A protein surface that mixes oily side chains with charged ones poses an awkward problem. Covering the oily groups is favorable, but it can also strip water from the charges beside them, and a binder has to make up that cost. The site here, a patch of strands and loops on a YopX protein domain-containing protein from Thermotogae, is such a surface.

The target's sequence is: MFEKIDYWISAASYSDRNGTWLIEAALIHPNIGETHEYGEEWTREEIIEKCDVFVFCLITKDEKGNWKRGDQLRKIETDKGTFVRVDGLEMTGDYLGDIPFFEGAR

The starting design is a 72-residue minibinder: MRLRLVEVREFEGELTDGRKIEGTVYDLVDEETGEVVAEIVLVIVRFKGRAYLYIYIWSKNRIKYYKFELPQ

Folding the sequences together gives this model.
């Protein structure tokens, strides 16, 4: 039985905090079945809070515009703090792979 | 460059908190090359008598979006 995906992540922006890259904001799409088109801007804090309860995966567009499932996000605890990563490495800093940069609304 | 908007598909859904969504996906096509240079997504979200329009512009490795509350 495969784990159900609750949220998709399609883009993110990062900030540099004391030499460590952290998610500033991400575009999050609730998994409502057959569409991935509606997304909301979430903060890092919202993602970390929900990541304990809900399953997040990346989603990307291929060259033809088709959506493709990417890697699952996991929370990583280190001696330098809590981070969220899709590569599973116990390293400082957030990491969401090669997803596009997000420029949110103002 | 000559650009054309092409409707790709329409979609709808409902979030678990009762928000209802509907929208349309467009490709922005370069007519000279046939390549899609951006995708534009318009989404209307309705909840408790209020409606919001979201506009997403996907181009290469960037997404920009805008949100507006729609009048009654």
């Amino acid at each position: 039985m495969f784990e159900k995906i609750d949220y998709w992540i399609s883009a993110a922006s990062y900030s540099d905090r004391n030499g460590t890259w952290l998610i500033e904001a991400a575009l999050i799409h609730p998994n409502i079945g057959e569409t991935h088109e509606y997304g909301e801007e979430w903060t890092r804090e919202e993602i970390i809070e929900k990541c304990d309860v809900f399953v997040f995966c990346l989603i990307t567009k291929d060259e033809k515009g088709n959506w493709k499932r990417g890697d699952q996000l996991r929370k990583i605890e280190t001696d330098k703090g809590t981070f969220v990563r899709v590569d599973g490495l116990e390293m400082t800093g957030d990491y969401l792979g090669d997803i596009p940069f997000f420029e949110g609304a103002r | 460059m000559r650009l054309r908007l092409v409707e790709v598909r329409e979609f709808e859904g409902e979030l678990t908190d009762g928000r209802k969504i509907e929208g349309t996906v467009y490709d922005l096509v370069d007519e000279e090359t046939g390549e899609v240079v951006a995708e534009i997504v318009l989404v209307i979200v309705r909840f408790k008598g209020r409606a919001y329009l979201y506009i997403y512009i996907w181009s290469k490795n960037r997404i920009k979006y805008y949100k507006f509350e729609l009048p009654q």

In each round a script mutates the best design so far, which we call the template. Every structure and outcome below is a computed prediction, and none has been measured in the lab.

Round 1 makes W58Q, replacing a large aromatic ring on the binder's fourth strand with a polar amide. The starting design has no reliable placement on the target, so the tryptophan has no contacts to describe. What W58Q is predicted to do to binding is leave it about as it is. The mutant cannot be placed either, which tells us little about this position, and the template keeps W58.

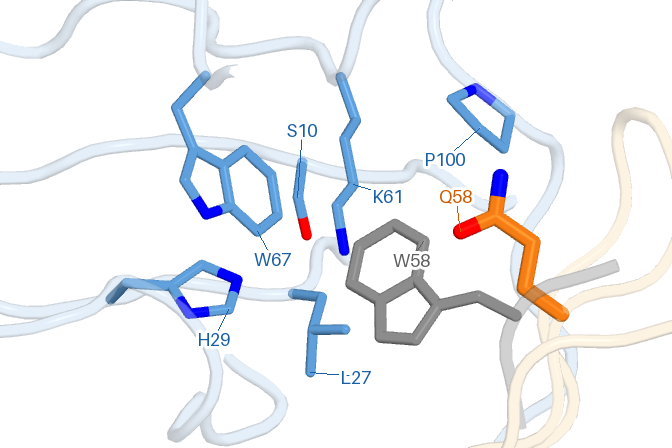
W58Q near target S10, H29, K61 and W67, with the old side chain in gray, the new one in orange and target residues in blue. Each close-up shows one of several predicted models, with close polar atoms joined by dashes; only those that persist from model to model count as bonds in the text.

Round 2 makes N61K in the loop between the binder's fourth and fifth strands, where the asparagine likewise has no assignable partners. Owing to N61K, the modelled complex strengthens greatly. The binder now settles into a definite position, with the backbone of its K61 hydrogen-bonded to the backbone of target F101. That bond does not use the lysine's charge, so the gain may come from a loop shape that lines up better with the target's strand. N61K joins the template.

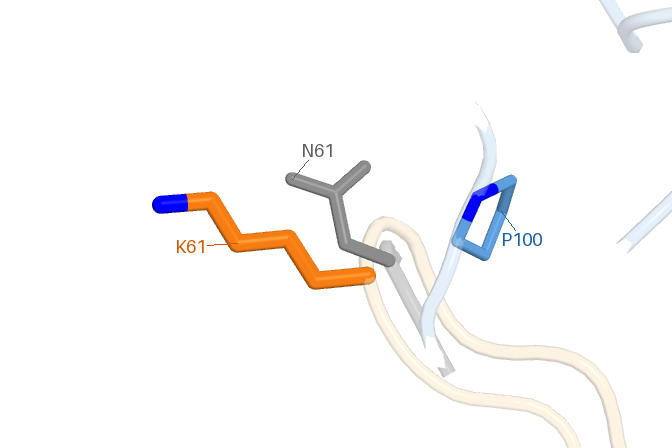
N61K on the binder, beside target P100.

Round 3 makes E39F on the third strand. The glutamate lies against target K61 and forms a salt bridge with it, while sitting close to the like charge of target E37. The predicted effect of E39F is that binding gets weaker. The phenylalanine rests on target K64 and G65 instead. Some contacts appear along the binder's fourth and fifth strands, but its F11 and I21 leave target H36, and its V41 leaves target E37. The salt bridge seems to be worth more than relief from the repulsion, and E39 stays.

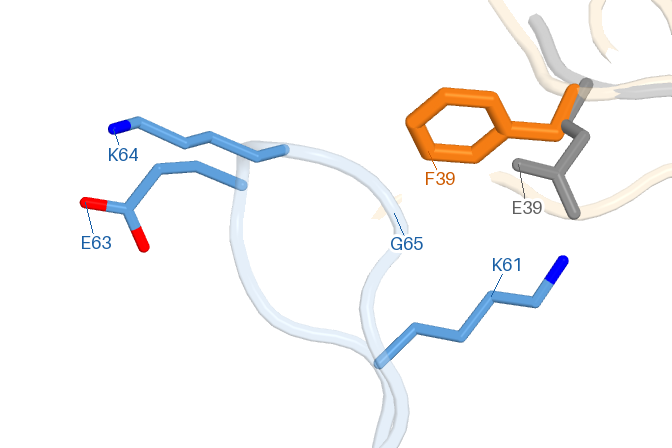
E39F with target K61, E63, K64 and G65.

Round 4 pairs R9E with F11S on the first strand. Binder R9 makes a salt bridge with target E37, and binder F11 lies against target H36 and E37. What the pair does to predicted binding is weaken it severely, and the binder no longer has a dependable position. Turning an attractive charge into a repulsive one could be responsible, as could removing the ring, but this round cannot separate them. Neither mutation is kept.

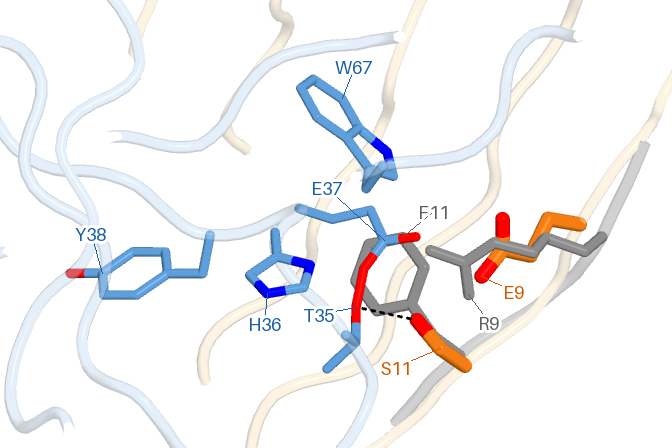
R9E and F11S with target T35, H36, E37, Y38 and W67.

Round 5 makes Y65M on the fifth strand, where the tyrosine touches target E41, F102, G104 and A105. Owing to Y65M, the complex is predicted to become much stronger. Methionine keeps the contacts with F102 and A105, and its backbone hydrogen-bonds to that of target E103. Binder K64 gains a salt bridge to E103, binder I63 reaches target S10, and binder W58 reaches target K61. In exchange, binder L15 loses target I32 and binder Y54 loses target E40. A slimmer, flexible side chain probably lets the two strands pair more closely while still covering the target's phenylalanine. The template now carries N61K and Y65M.

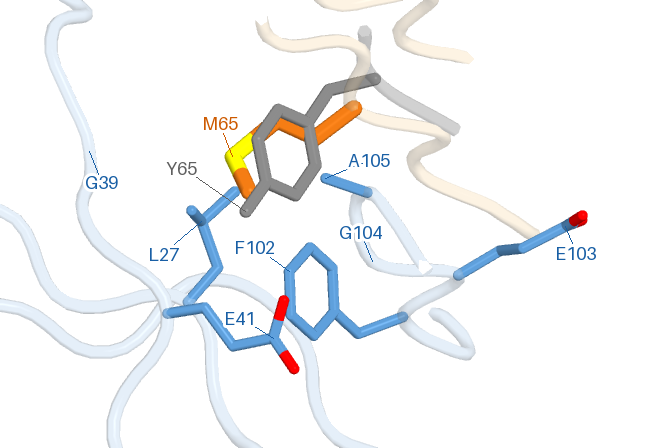
Y65M with target E41, F102, E103, G104 and A105.

Round 6 combines I21N and I63Y. Binder I21, on the second strand, touches target H36 and Y38. Binder I63, on the fifth, nestles among target S10, A11, L27 and P100, while its backbone pairs with target F101 and E103. The expected effect of these mutations is that binding gets far weaker, and no trustworthy arrangement of the complex remains. Tyrosine may be too large for the space at 63, or asparagine too polar for the rings beside 21, or both. The template keeps its isoleucines.

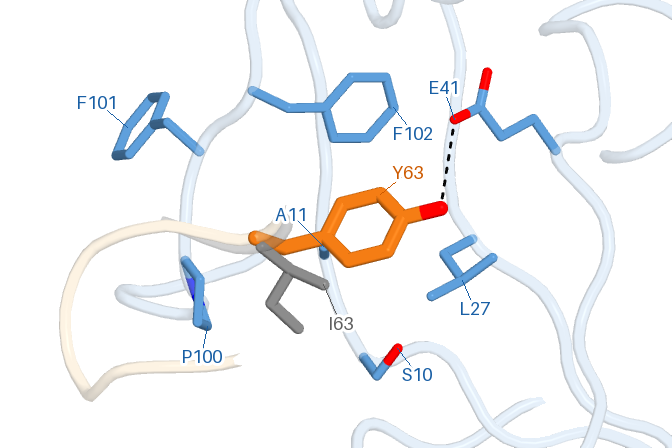
I63Y among target S10, A11, L27, P100 and F101.

Round 7 combines W58I and R62T. In the current template, W58 spreads across target S10, H29, E37, K61 and W67. Binder R62, on the fifth strand, lies on target F101 and forms a salt bridge with target E103. What these mutations do to binding, in the model, is weaken it. Isoleucine reaches only W67, and threonine keeps F101 without the salt bridge. Binder F11 and I21 also lose target H36, although L15 and I21 pick up target I32. Either the smaller surface at 58 or the missing charge at 62 could explain the decline, and both mutations are dropped.

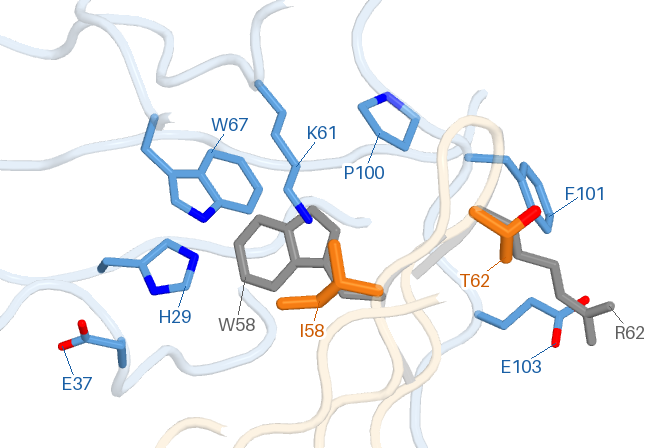
W58I and R62T with target H29, E37, K61, W67, F101 and E103.

Round 8 makes R62V alone, changing the arginine that spans target F101 and E103. Owing to R62V, the computed complex weakens. Valine touches both residues but cannot form a salt bridge, and the binder's neighboring I63 loses target P100. Arginine appears to do two jobs here, laying its long stem on the ring and offering its charged tip to the glutamate. R62 stays.

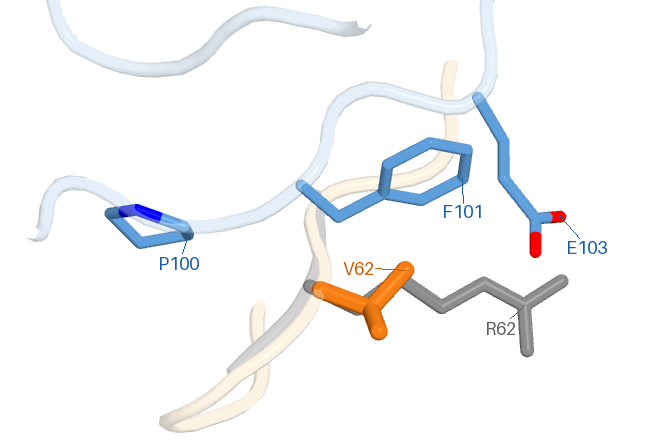
R62V with target P100, F101 and E103.

Round 9 makes V41T on the third strand, where the valine rests against target E37. The predicted effect of V41T is that binding gets weaker. Threonine has nearly the same shape and keeps that contact, and binder L15 gains one with target I32, so the contacts alone do not explain the result. One possibility is that the new hydroxyl gives up water without finding a hydrogen-bond partner. The template retains V41.

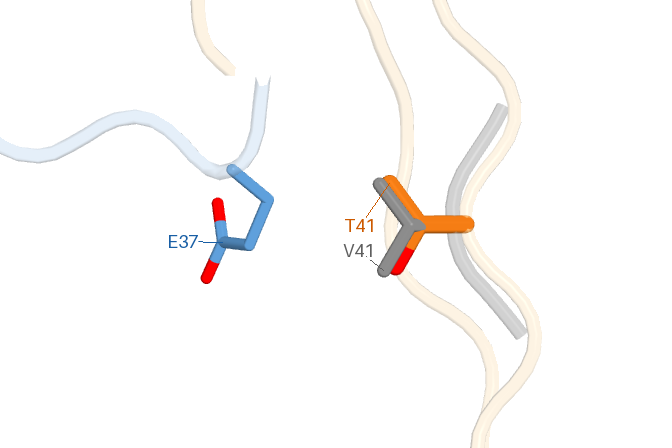
V41T beside target E37.

Round 10 makes R62D, putting an acid in place of the arginine that meets target F101 and pairs with target E103. What R62D is expected to do to binding is weaken it. Aspartate still touches F101, but the salt bridge goes, as do the contact of binder I63 with target P100 and the hydrogen bond from binder K64 to the backbone of target G104. Since neutral valine also falls short, the shared cause is probably the loss of arginine's reach and positive charge. The template is unchanged.

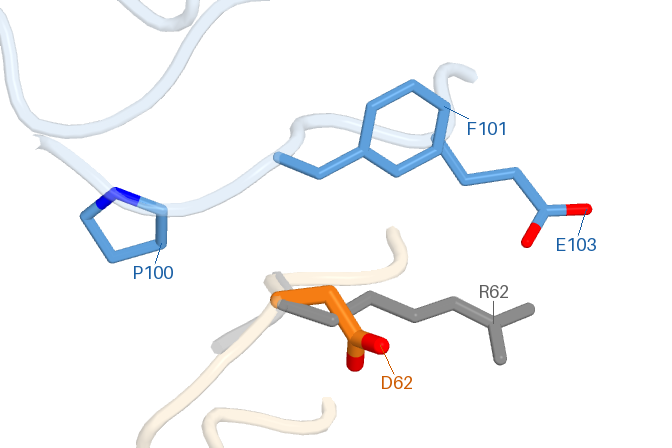
R62D with target P100, F101 and E103.

Round 11 makes I21L, moving a branch on the side chain that meets target H36 and Y38. With I21L, the modelled complex holds about as well as before. Leucine touches both rings, although binder V25 loses target E37 and binder M65 loses target A105. This spot seems to accept either shape of medium-sized hydrocarbon. With no clear gain, I21 remains.

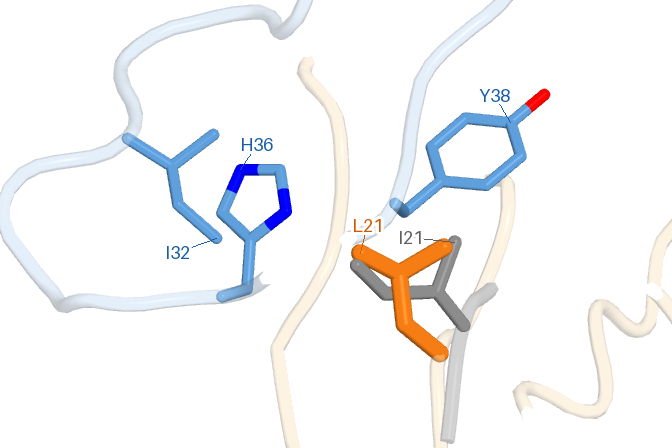
I21L with target I32, H36 and Y38.

Round 12 makes V41E, again replacing the valine that lies against target E37. The computed effect of V41E is that binding gets much weaker. The new glutamate still touches E37, bringing two negative charges together. Binder L15 gains target I32, but binder F11 and I21 lose target H36, and binder W58 loses target K61. Taken with threonine, this suggests that polarity is costly at position 41 and a negative charge costlier still. Valine stays.

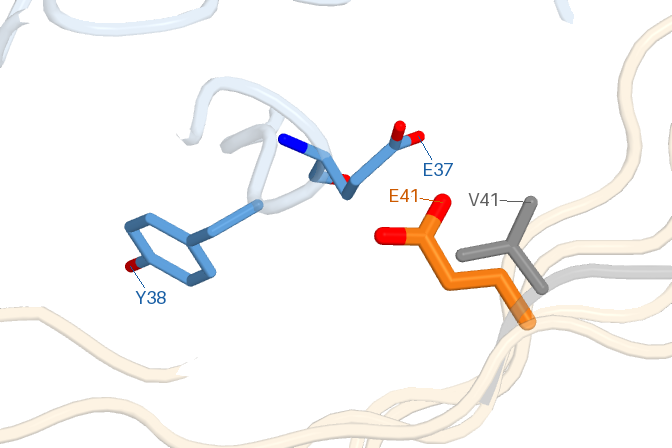
V41E with target E37 and Y38.

Round 13 combines M1P and T16K, at two binder loop positions that make no consistent contact with the target. What the pair does to predicted binding is strengthen it. Neither new residue engages the target steadily, and the only contact change is that binder V25 leaves target E37, so the contacts offer no explanation. An effect on the binder's own shape, or a distant attraction between lysine and the acidic target, is conceivable, but neither mutation can be credited alone. Both enter the template, alongside N61K and Y65M.

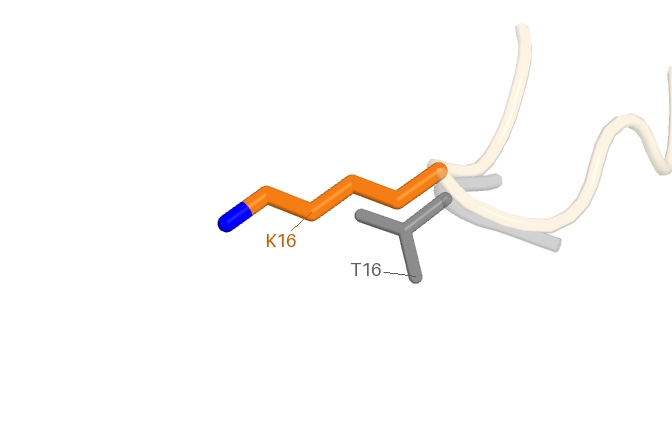
T16K on the binder, with no target residue close enough to be drawn.

Round 14 pairs I21L with K60P. Binder I21 still sits against target H36 and Y38, while the binder's loop residue K60 only grazes target P100. With these mutations, the complex is predicted to stay about as strong as it was. Leucine again meets both rings, and proline brushes P100 much as lysine does. The nearly unchanged interface fits the outcome, and neither mutation is adopted.

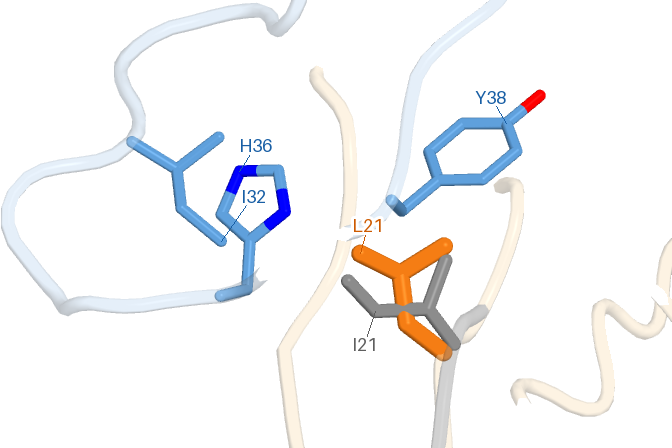
I21L beside target I32, H36 and Y38.

Round 15 makes E39F on the updated template, where the glutamate still bridges to target K61 and lies near target E37. The expected effect of E39F this time is that binding gets far weaker. The ring again settles on target K64 and G65, binder F11 and I21 again lose target H36, and binder L15 loses target P30. Similar losses in two templates suggest that the salt bridge helps hold this side of the binder against the target's loop. E39 is retained.

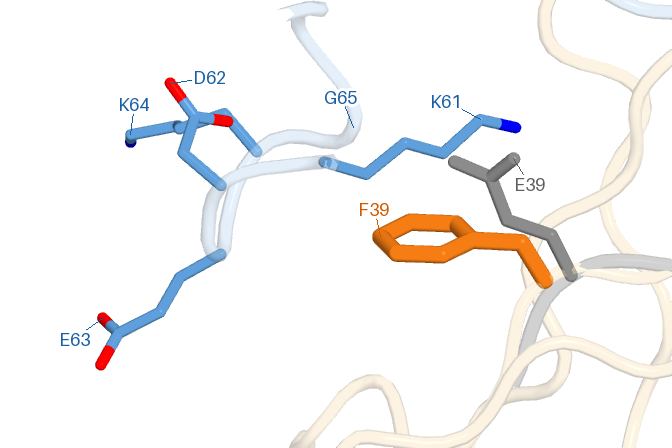
E39F with target K61, D62, E63, K64 and G65.

Round 16 makes I63N, changing the isoleucine that sits among target S10, A11, L27 and P100 and pairs its backbone with target F101 and E103. What I63N does to computed binding is weaken it drastically, and the binder can no longer be placed with confidence. Asparagine is roughly similar in size, so crowding is an unlikely cause. More plausibly, its amide suits this largely nonpolar hollow poorly, and it is less inclined than isoleucine to form a strand. I63 stays.

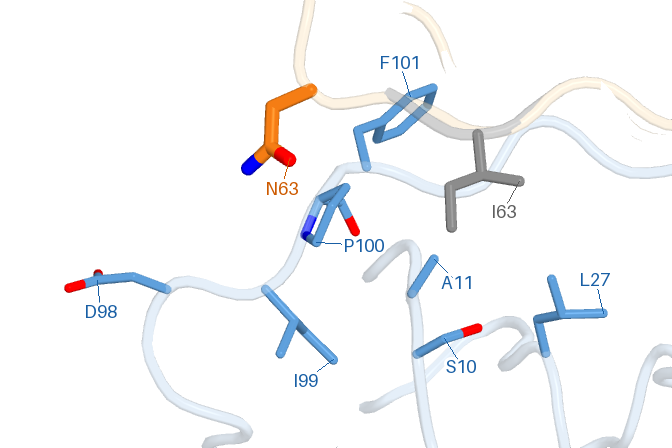
I63N laid onto the template's pose, with target S10, A11, L27, P100 and F101.

The best design overall carries M1P, T16K, N61K and Y65M, and is predicted to bind far better than the starting design. Its sequence is: PRLRLVEVREFEGELKDGRKIEGTVYDLVDEETGEVVAEIVLVIVRFKGRAYLYIYIWSKKRIKMYKFELPQ

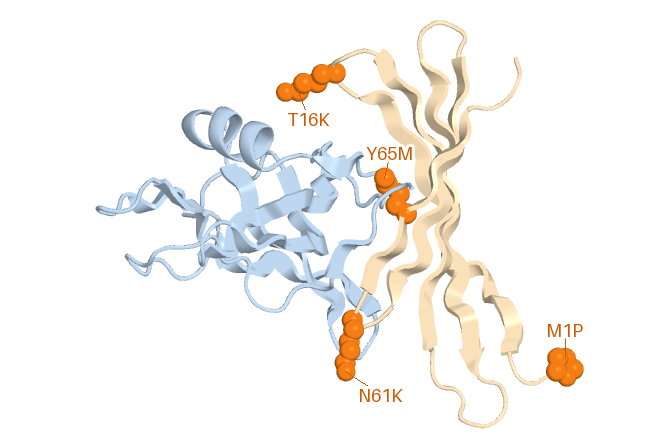
The whole final complex, with the target in pale blue, the binder in pale orange and the side chains that differ from the start as orange spheres.

For this target, the predictions favor a binder strand that pairs backbone to backbone with target F101, E103 and A105. On the binder, that means lysine over asparagine at 61, a long positive side chain at 62 to reach target E103, a compact hydrophobic one at 63, and flexible methionine over tyrosine at 65. Next door, binder W58 covers a broad patch of the target, though its contribution in the bound complex is never isolated.

The other half of the modelled interface gathers around target H36, E37 and Y38. Binder R9 and F11, tested only together, supply a complementary charge and a ring. Binder position 21 takes isoleucine or leucine, position 41 prefers nonpolar valine, and E39 pairs with target K61. Binder Y54 and Y56 also lie against target Y38, but are untested. Away from the interface, P1 and K16 are favored as a pair, for reasons that remain unclear. The predictions argue against polar side chains at binder positions 41 and 63, against an acid pressed onto target E37, and against trading the salt bridges of binder E39 or R62 for hydrophobic contact alone.